Designing an antibody Fv against an enamine/imine deaminase

The target is an enamine/imine deaminase from Actinomycetes: MTVQRAEKIATSPDWYVPYKISQAIKANGLIHVSGQAGIDERGRTVSDEFLAQGRQAFANIRRVLAEAGADLDDVVKVGIFVTDMAANLDKVIALRGEFLSEPYPADTLLEVSALARPDWQIEVEVTALAR

The starting Fv has a heavy chain (HC) and a light chain (LC), each numbered sequentially: VH: QVQLVQSGAEVKKPGASVKVSCKASGYTFTSYDIHWVRQAPGQGLEWMGRIKPKGGLTKYAPRLQDRVTMTRDTSTSTVYMELSSLRSEDTAVYYCARQSKSGSLDYWGQGTTVTVSS VL: DVVMTQSPLSLPVTLGQPASISCKSSQSDPFLEDGGGLHWFQQRPGQSPRRLIYKLDNRASGVPDRFSGSGSGTDFTLKISRVEAEDVGVYYCMQNSTVPATFGQGTRLEIK

The two are predicted to dock like this:
Amino acid sequence: MTVQRAEKIATSPDWYVPYKISQAIKANGLIHVSGQAGIDERGRTVSDEFLAQGRQAFANIRRVLAEAGADLDDVVKVGIFVTDMAANLDKVIALRGEFLSEPYPADTLLEVSALARPDWQIEVEVTALAR
Amino acid sequence: QVQLVQSGAEVKKPGASVKVSCKASGYTFTSYDIHWVRQAPGQGLEWMGRIKPKGGLTKYAPRLQDRVTMTRDTSTSTVYMELSSLRSEDTAVYYCARQSKSGSLDYWGQGTTVTVSS
Amino acid sequence: DVVMTQSPLSLPVTLGQPASISCKSSQSDPFLEDGGGLHWFQQRPGQSPRRLIYKLDNRASGVPDRFSGSGSGTDFTLKISRVEAEDVGVYYCMQNSTVPATFGQGTRLEIK
């Protein structure tokens, strides 16, 4: 059986069309989800509060994974990028506990000087197993 | 109780430099960027640049980048804007302003008048 | 640079009447098109500017509900439903989507 190079995964609406990136790509038994910010389906930042943005970022990941028939329990690697680590490290740990479970995925947590929009405080990317 | 308090008025000759200070209080200094905006007499607002106090990283308006330097001192919660090779066109009120988490400028200093006269 | 063009530049208004200020950008990008990078400031005579509306349509603390913002794409509007004497001043739009951040030329609102 011939394997396709990659399969685009998208929600309806696809809030990443204006940025010219795919929400996720499925290839070789993995789902690679683009970094999700705390934005709604219109691409608007949902809140100026860190936790609200983090919850929305994970909700966006869950919705994208669902389009590929997967969920957060299939996540094996997480990348978390924040603009103010000192203020928010405890909140990042809380977000992991809220949305992920044992065995917790492999993880990279970084502070960055900026994300793509001035009001973004957190961005989360994941790699998940395809079902 | 967020405040940005700027240094006093300056009178300078063409070719000199000026350094304006902006002391922040009432919030965590390193968590918010500071912008500088100037306003010539009877004119609108002109963005000059911004500094990230945590690492000192700056971005400047292209028209000014050869003459402007922004620095900060985290121990005194103060940012500085220095403009060199002054011209009469640099006569203006200079404002510092804090970037909010929304990306807007939520608190402004009182302004510092810089007069450049020959 | 993104040029922000305001109109009108001078706006005489009768007390109690509505006022509308246009702000148009010379370029667009996704952040500016949804208004997330578009902000409004008010400068009263002799004062520093103050934040009025941020991210298109959010009123800053202490700003009366007679002020509203709207728009999309490259076209944005600030409206005052009923002008009061305290509204005299200059109004600026600003984009903070791309560097350098840029302001409109300002609209001077006055009571006629």
């Amino acid at each position: 059986m011939t394997v396709q190079r990659a399969e685009k995964i998208a929600t309806s609406p696809d809030w990443y069309v204006p940025y010219k990136i795919s929400q996720a790509i499925k290839a070789n038994g993995l789902i690679h989800v683009s970094g999700q910010a705390g934005i709604d389906e219109r691409g608007r930042t949902v809140s100026d509060e860190f936790l609200a943005q983090g919850r929305q970022a994970f909700a966006n990941i869950r919705r994208v994974l669902a389009e590929a028939g997967a969920d957060l329990d299939d996540v094996v690697k997480v990348g978390i990028f924040v603009t103010d680590m000192a203020a928010n490290l405890d909140k990042v740990i809380a977000l992991r506990g809220e949305f992920l479970s044992e065995p917790y995925p492999a993880d990279t947590l970084l502070e960055v000087s900026a994300l793509a929009r001035p009001d973004w405080q957190i961005e989360v990317e994941v790699t998940a197993l395809a079902r | 109780q967020v405040q940005l308090v700027q240094s006093g008025a300056e009178v300078k000759k063409p070719g000199a430099s000026v350094k304006v200070s902006c002391k922040a209080s009432g919030y965590t200094f390193t968590s918010y960027d500071i912008h500088w905006v100037r306003q010539a007499p009877g004119q609108g607002l002109e963005w000059m640049g911004r500094i990230k106090p945590k690492g000192g990283l700056t971005k400047y308006a292209p028209r000014l980048q050869d003459r402007v330097t922004m620095t900060r001192d985290t121990s005194t919660s103060t940012v500085y804007m220095e403009l060199s090779s002054l011209r009469s066109e640099d006569t203006a009120v200079y404002y510092c302003a804090r970037q909010s988490k929304s990306g807007s400028l939520d608190y402004w200093g009182q302004g510092t008048t810089v007069t450049v006269s020959s | 640079d993104v040029v922000m063009t305001q109109s009108p530049l001078s706006l005489p208004v009768t007390l109690g009447q509505p006022a509308s200020i246009s702000c148009k950008s010379s370029q667009s990008d996704p952040f500016l098109e949804d208004g997330g990078g578009l902000h409004w400031f008010q400068q009263r005579p002799g004062q520093s500017p103050r934040r009025l509306i941020y991210k298109l349509d959010n009123r800053a603390s202490g700003v009366p509900d007679r002020f509203s913002g709207s728009g999309s794409g490259t076209d944005f509007t600030l409206k005052i439903s009923r002008v009061e004497a305290e509204d005299v001043g200059v109004y600026y739009c600003m984009q903070n989507s791309t560097v350098p951040a840029t302001f409109g030329q300002g609209t001077r609102l006055e009571i006629k």

All structures and substitution effects described here are computed predictions, not measurements.

1. HC K54 lies against target E111 and forms a salt bridge with it, while HC S100 has no stable contact. What does HC K54S+S100D do? The mutant is expected to be a much weaker binder than the start, with no reliable binding pose. Removing a positive charge and adding a negative one probably suits this acidic surface poorly, though neither substitution is tested alone.

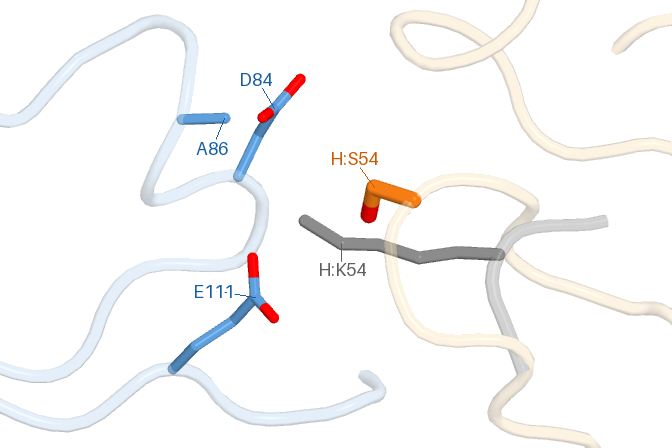
HC K54S near target D84 and E111, with the old side chain gray, the new one orange and target residues blue. Each close-up shows one of several predicted models, with close polar atoms joined by dashes; the text counts only contacts that most of the models share.

2. In CDR-L1, LC F31 rests against target R117, and LC L32 has no regular partner. How does LC F31M+L32F fare? The predicted effect is strongly negative, and the Fv cannot be placed with confidence. An aromatic ring can stack on arginine, and a ring one position along may be no replacement.

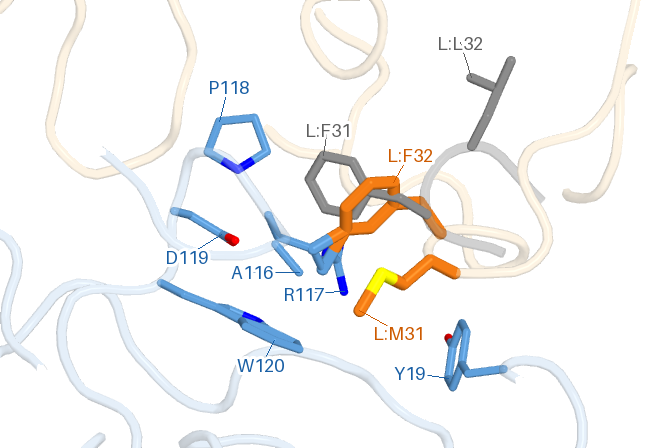
LC F31M+L32F near target Y19 and R117.

3. What about LC F31V+G36A, which changes the same phenylalanine and a glycine that grazes target R117? A much weaker binder is expected, so the start remains the incumbent. No dependable pose emerges. Valine lacks the ring's reach, and alanine may restrict the loop, so either could be responsible.

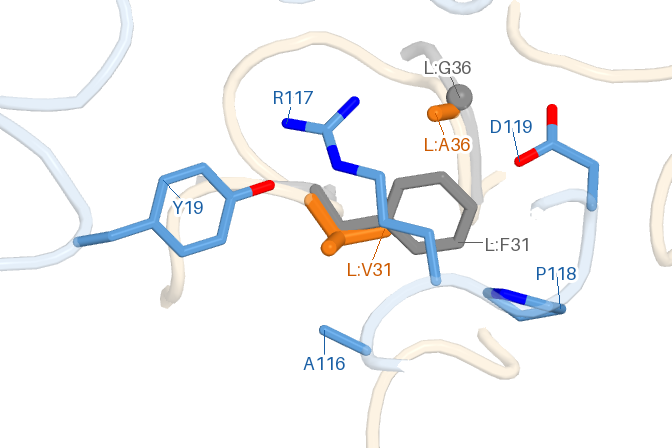
LC F31V+G36A near target Y19, R117 and P118.

4. Neither LC E33 nor LC G37 touches the target consistently. What follows from LC E33P+G37L? The predicted effect is positive, and this mutant becomes the incumbent. LC L37 packs against target P118, while LC P33 finds no steady partner. The loop's contacts also shift: LC D29 replaces LC D34 in pairing with target R117, LC L32 meets target G43, and LC P30 leaves target P18 and Y19. The gain could come from leucine's nonpolar contact, a loop stiffened by proline, or both.

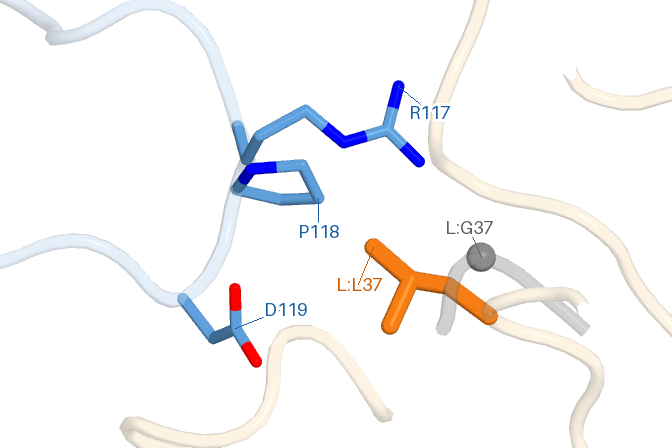
LC G37L near target R117, P118 and D119.

5. HC G55 in CDR-H2 has no lasting contact, and HC G103 in CDR-H3 only brushes target P118 and D119. How does HC G55Y+G103A compare? It is expected to be a stronger binder, and both substitutions are kept. HC Y55 hydrogen-bonds to target E111 and lies against S113, while HC A103 meets target P118. Together these contacts seem to outweigh a lost salt bridge between HC K54 and target D84.

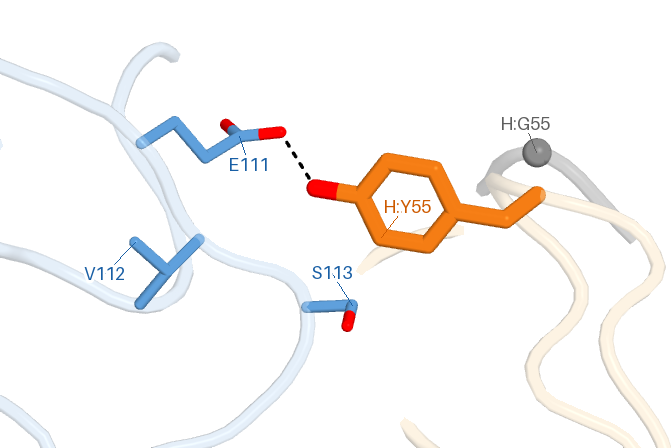
HC G55Y near target E111, V112 and S113.

6. HC K101 skims target D48, D84, D119 and Q121, and LC F31 now sits against target P18, Y19 and R117. What happens with HC K101Y + LC F31I? The predicted effect is large and negative, leaving no trustworthy pose. Every mutant lacking LC F31 has fared this way, which suggests that the ring matters, although each carries a second substitution.

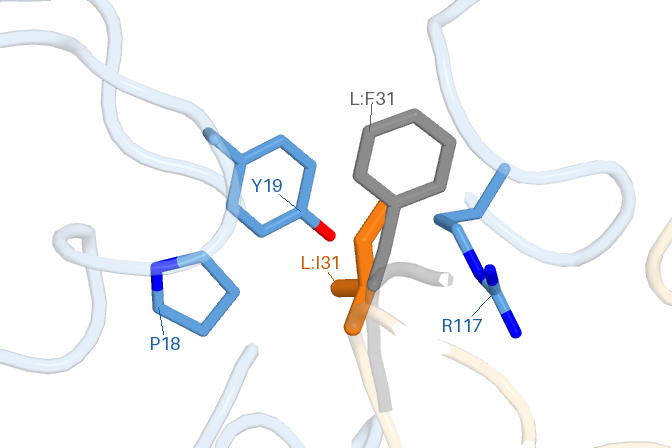
LC F31I near target P18, Y19 and R117.

7. What does HC Q99M+K101R do, replacing that same lysine and a glutamine at the edge of target P118? The mutant is expected to be a far weaker binder. HC M99 still only grazes P118, HC R101 forms a salt bridge with target D84, and HC A103 gains target D119, while HC Y55 loses its packing against target S113. These contacts do not readily explain so large a drop.

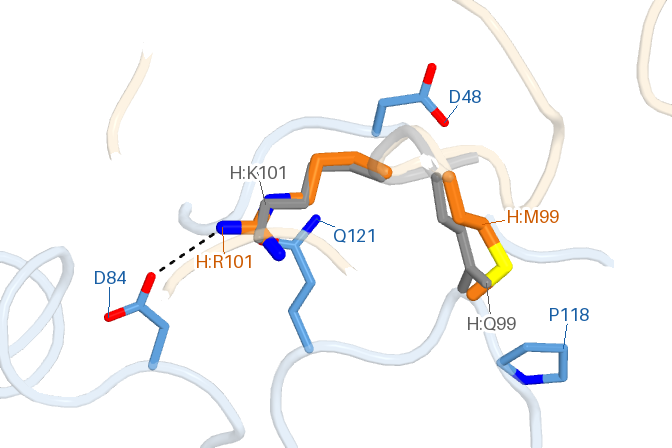
HC Q99M+K101R near target D48, D84 and P118.

8. HC S102 lightly touches target D48 and D119. What comes of removing its hydroxyl with HC S102A? A stronger binder is predicted, and the substitution is carried forward. The contacts are unchanged and offer no explanation. Perhaps alanine avoids the cost of partly burying a hydroxyl that has no good partner.

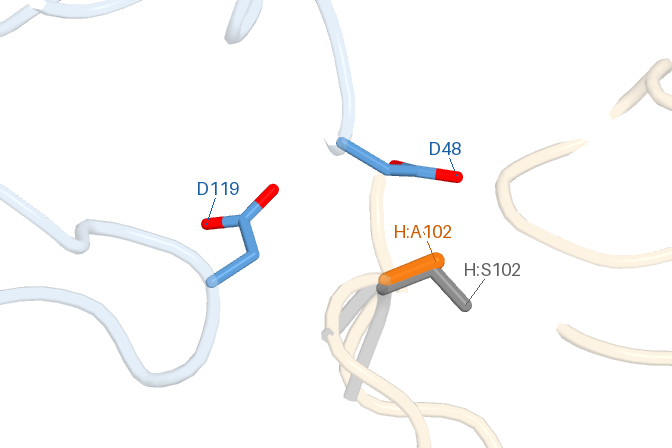
HC S102A near target D48 and D119.

9. LC K55 in CDR-L2 forms salt bridges with target D48 and D119, whereas HC I34 and LC A101 lack stable contacts. How does HC I34M + LC K55Y+A101T fare? The predicted effect is positive, giving a new incumbent. LC Y55 lies against target T45 and hydrogen-bonds to its backbone. HC K101 also settles against target Q121, and LC L37 against target D119. This closer fit may be worth more than the salt bridges, though HC M34 and LC T101, still without steady contacts, could help indirectly.

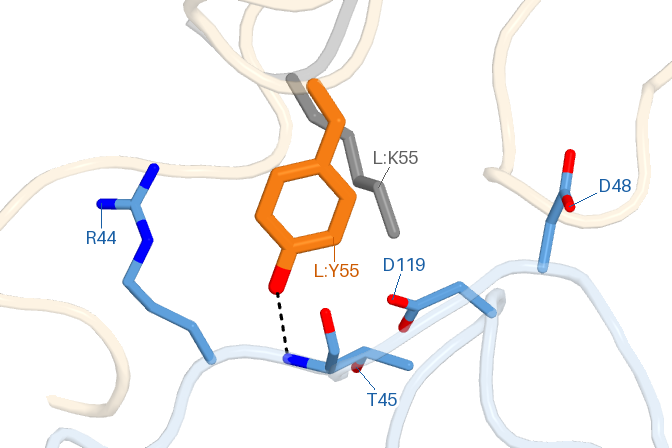
LC K55Y near target T45, D48 and D119.

10. The methyl group of HC A103 rests on target P118. What is the effect of HC A103R? A far weaker binder is expected, and no pose is convincing. A site that accepts glycine or alanine probably has no room for a long, charged side chain.

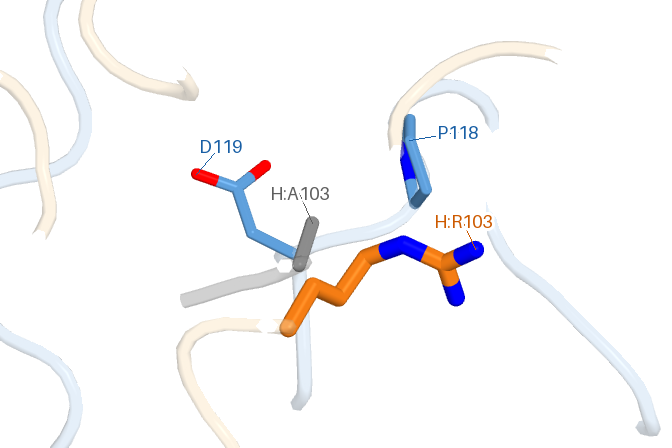
HC A103R near target P118 and D119.

11. HC A102 brushes target D48 and D119, LC D29 pairs with target R117, and framework residue LC Y54 grazes target D48. What about HC A102V + LC D29P+Y54R? The predicted effect is strongly negative. HC V102 packs against target D48, but LC R54 hardly reaches it and LC P29 loses the salt bridge. LC L37 and LC Y55 gain contacts, while HC K54, HC K101 and LC L32 lose packing. Crowding by valine or loop distortion by proline may be shifting the interface.

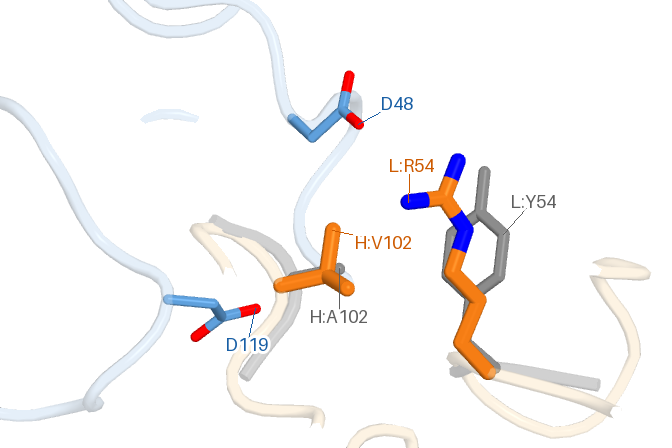
HC A102V + LC Y54R near target D48 and D119.

12. HC Y55 hydrogen-bonds to target E111 and lies on S113, and LC D29 still pairs with target R117. What does HC Y55W + LC D29S change? The predicted effect is about neutral, so the incumbent stays. HC W55 covers target E111, V112 and S113 without the hydrogen bond, and LC S29 has no steady partner. LC Y55 gains a hydrogen bond to target D119, while HC K54 and LC L32 lose packing. Either the LC D29 salt bridge is dispensable or the new contacts may offset its loss.

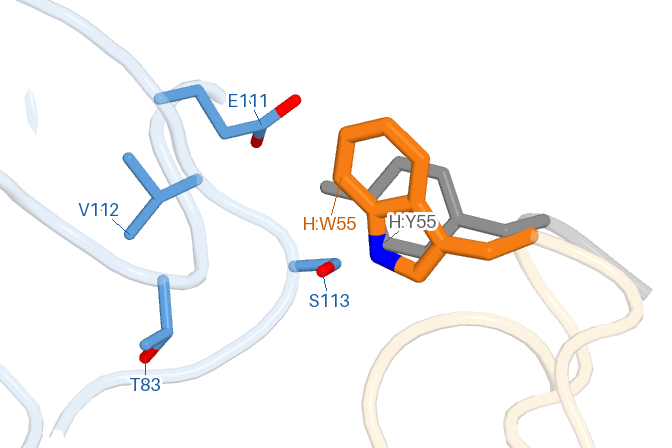
HC Y55W near target E111, V112 and S113.

13. HC K52 now only skims target S113 and A114, while HC Y55 engages target E111 and S113. How does HC K52Y+Y55V compare? It is expected to be a much weaker binder. HC Y52 meets target S113 and hydrogen-bonds to the backbone of target T83, but HC V55 falls out of contact. A ring at HC 52 apparently cannot stand in for one at HC 55.

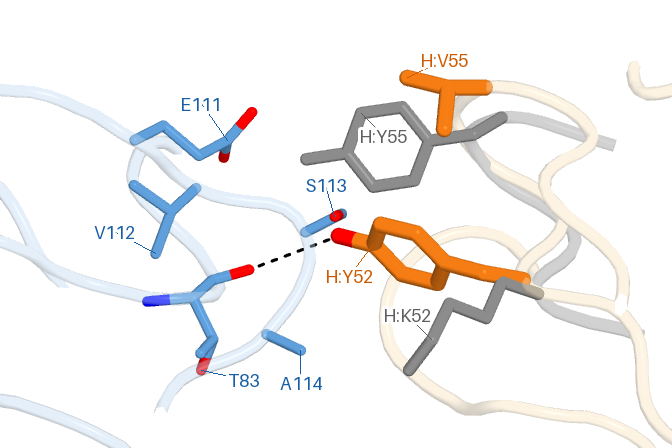
HC K52Y+Y55V near target T83, E111 and S113.

14. LC G35 has no regular partner, LC Y55 engages target T45, and LC D57 forms a salt bridge with target R44. What follows from LC G35K+Y55K+D57T? The predicted effect is large and negative. LC K35 hydrogen-bonds to the target R42 backbone and touches G43 and R117, and LC K55 pairs with target D48. However, the R44 salt bridge disappears, and HC Y55 loses its hold on target E111 and S113. Added positive charge may be unwelcome near the target's arginines.

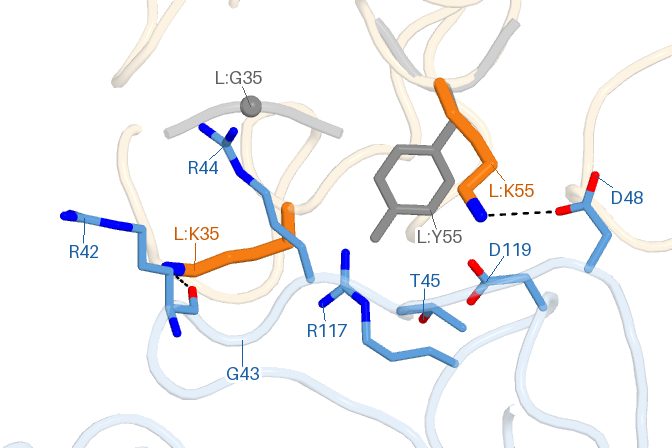
LC G35K+Y55K near target R42, T45, D48 and R117.

The best design is mutant 9, which carries HC I34M+G55Y+S102A+G103A and LC E33P+G37L+K55Y+A101T. It has a confidently modelled interface and is expected to be a far stronger binder than the start: VH: QVQLVQSGAEVKKPGASVKVSCKASGYTFTSYDMHWVRQAPGQGLEWMGRIKPKYGLTKYAPRLQDRVTMTRDTSTSTVYMELSSLRSEDTAVYYCARQSKAASLDYWGQGTTVTVSS VL: DVVMTQSPLSLPVTLGQPASISCKSSQSDPFLPDGGLLHWFQQRPGQSPRRLIYYLDNRASGVPDRFSGSGSGTDFTLKISRVEAEDVGVYYCMQNSTVPTTFGQGTRLEIK

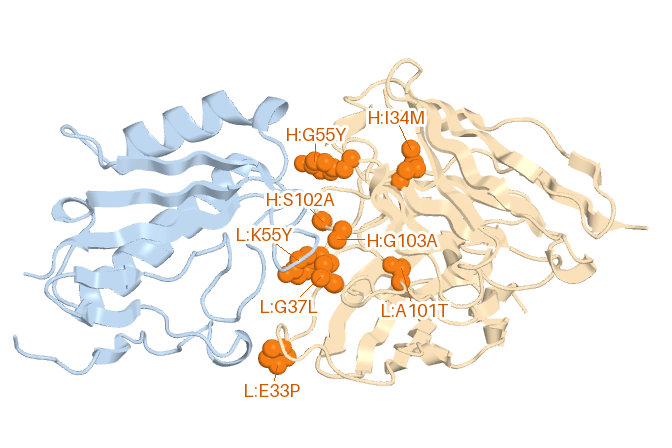
The final complex, with the target pale blue, the binder pale orange and side chains that differ from the start as orange spheres.

The predictions favor aromatic rings at LC 31, against target P18, Y19 and R117, and at HC 55, where tyrosine or tryptophan covers target E111 and S113. They also favor tyrosine at LC 55 against target T45, with leucine at LC 37 and alanine at HC 103 around target P118. Alanine at HC 102 is the only gain shown in isolation.

Around these positions, the favored design keeps complementary polar groups: HC K54 and HC S31 meet target E111 and D84, while LC D34, D57 and the possibly replaceable D29 meet target R42, R44 and R117, respectively. The predictions argue against arginine at HC 103 and, less directly, against losing the rings or HC K54, or making the LC loops more positive.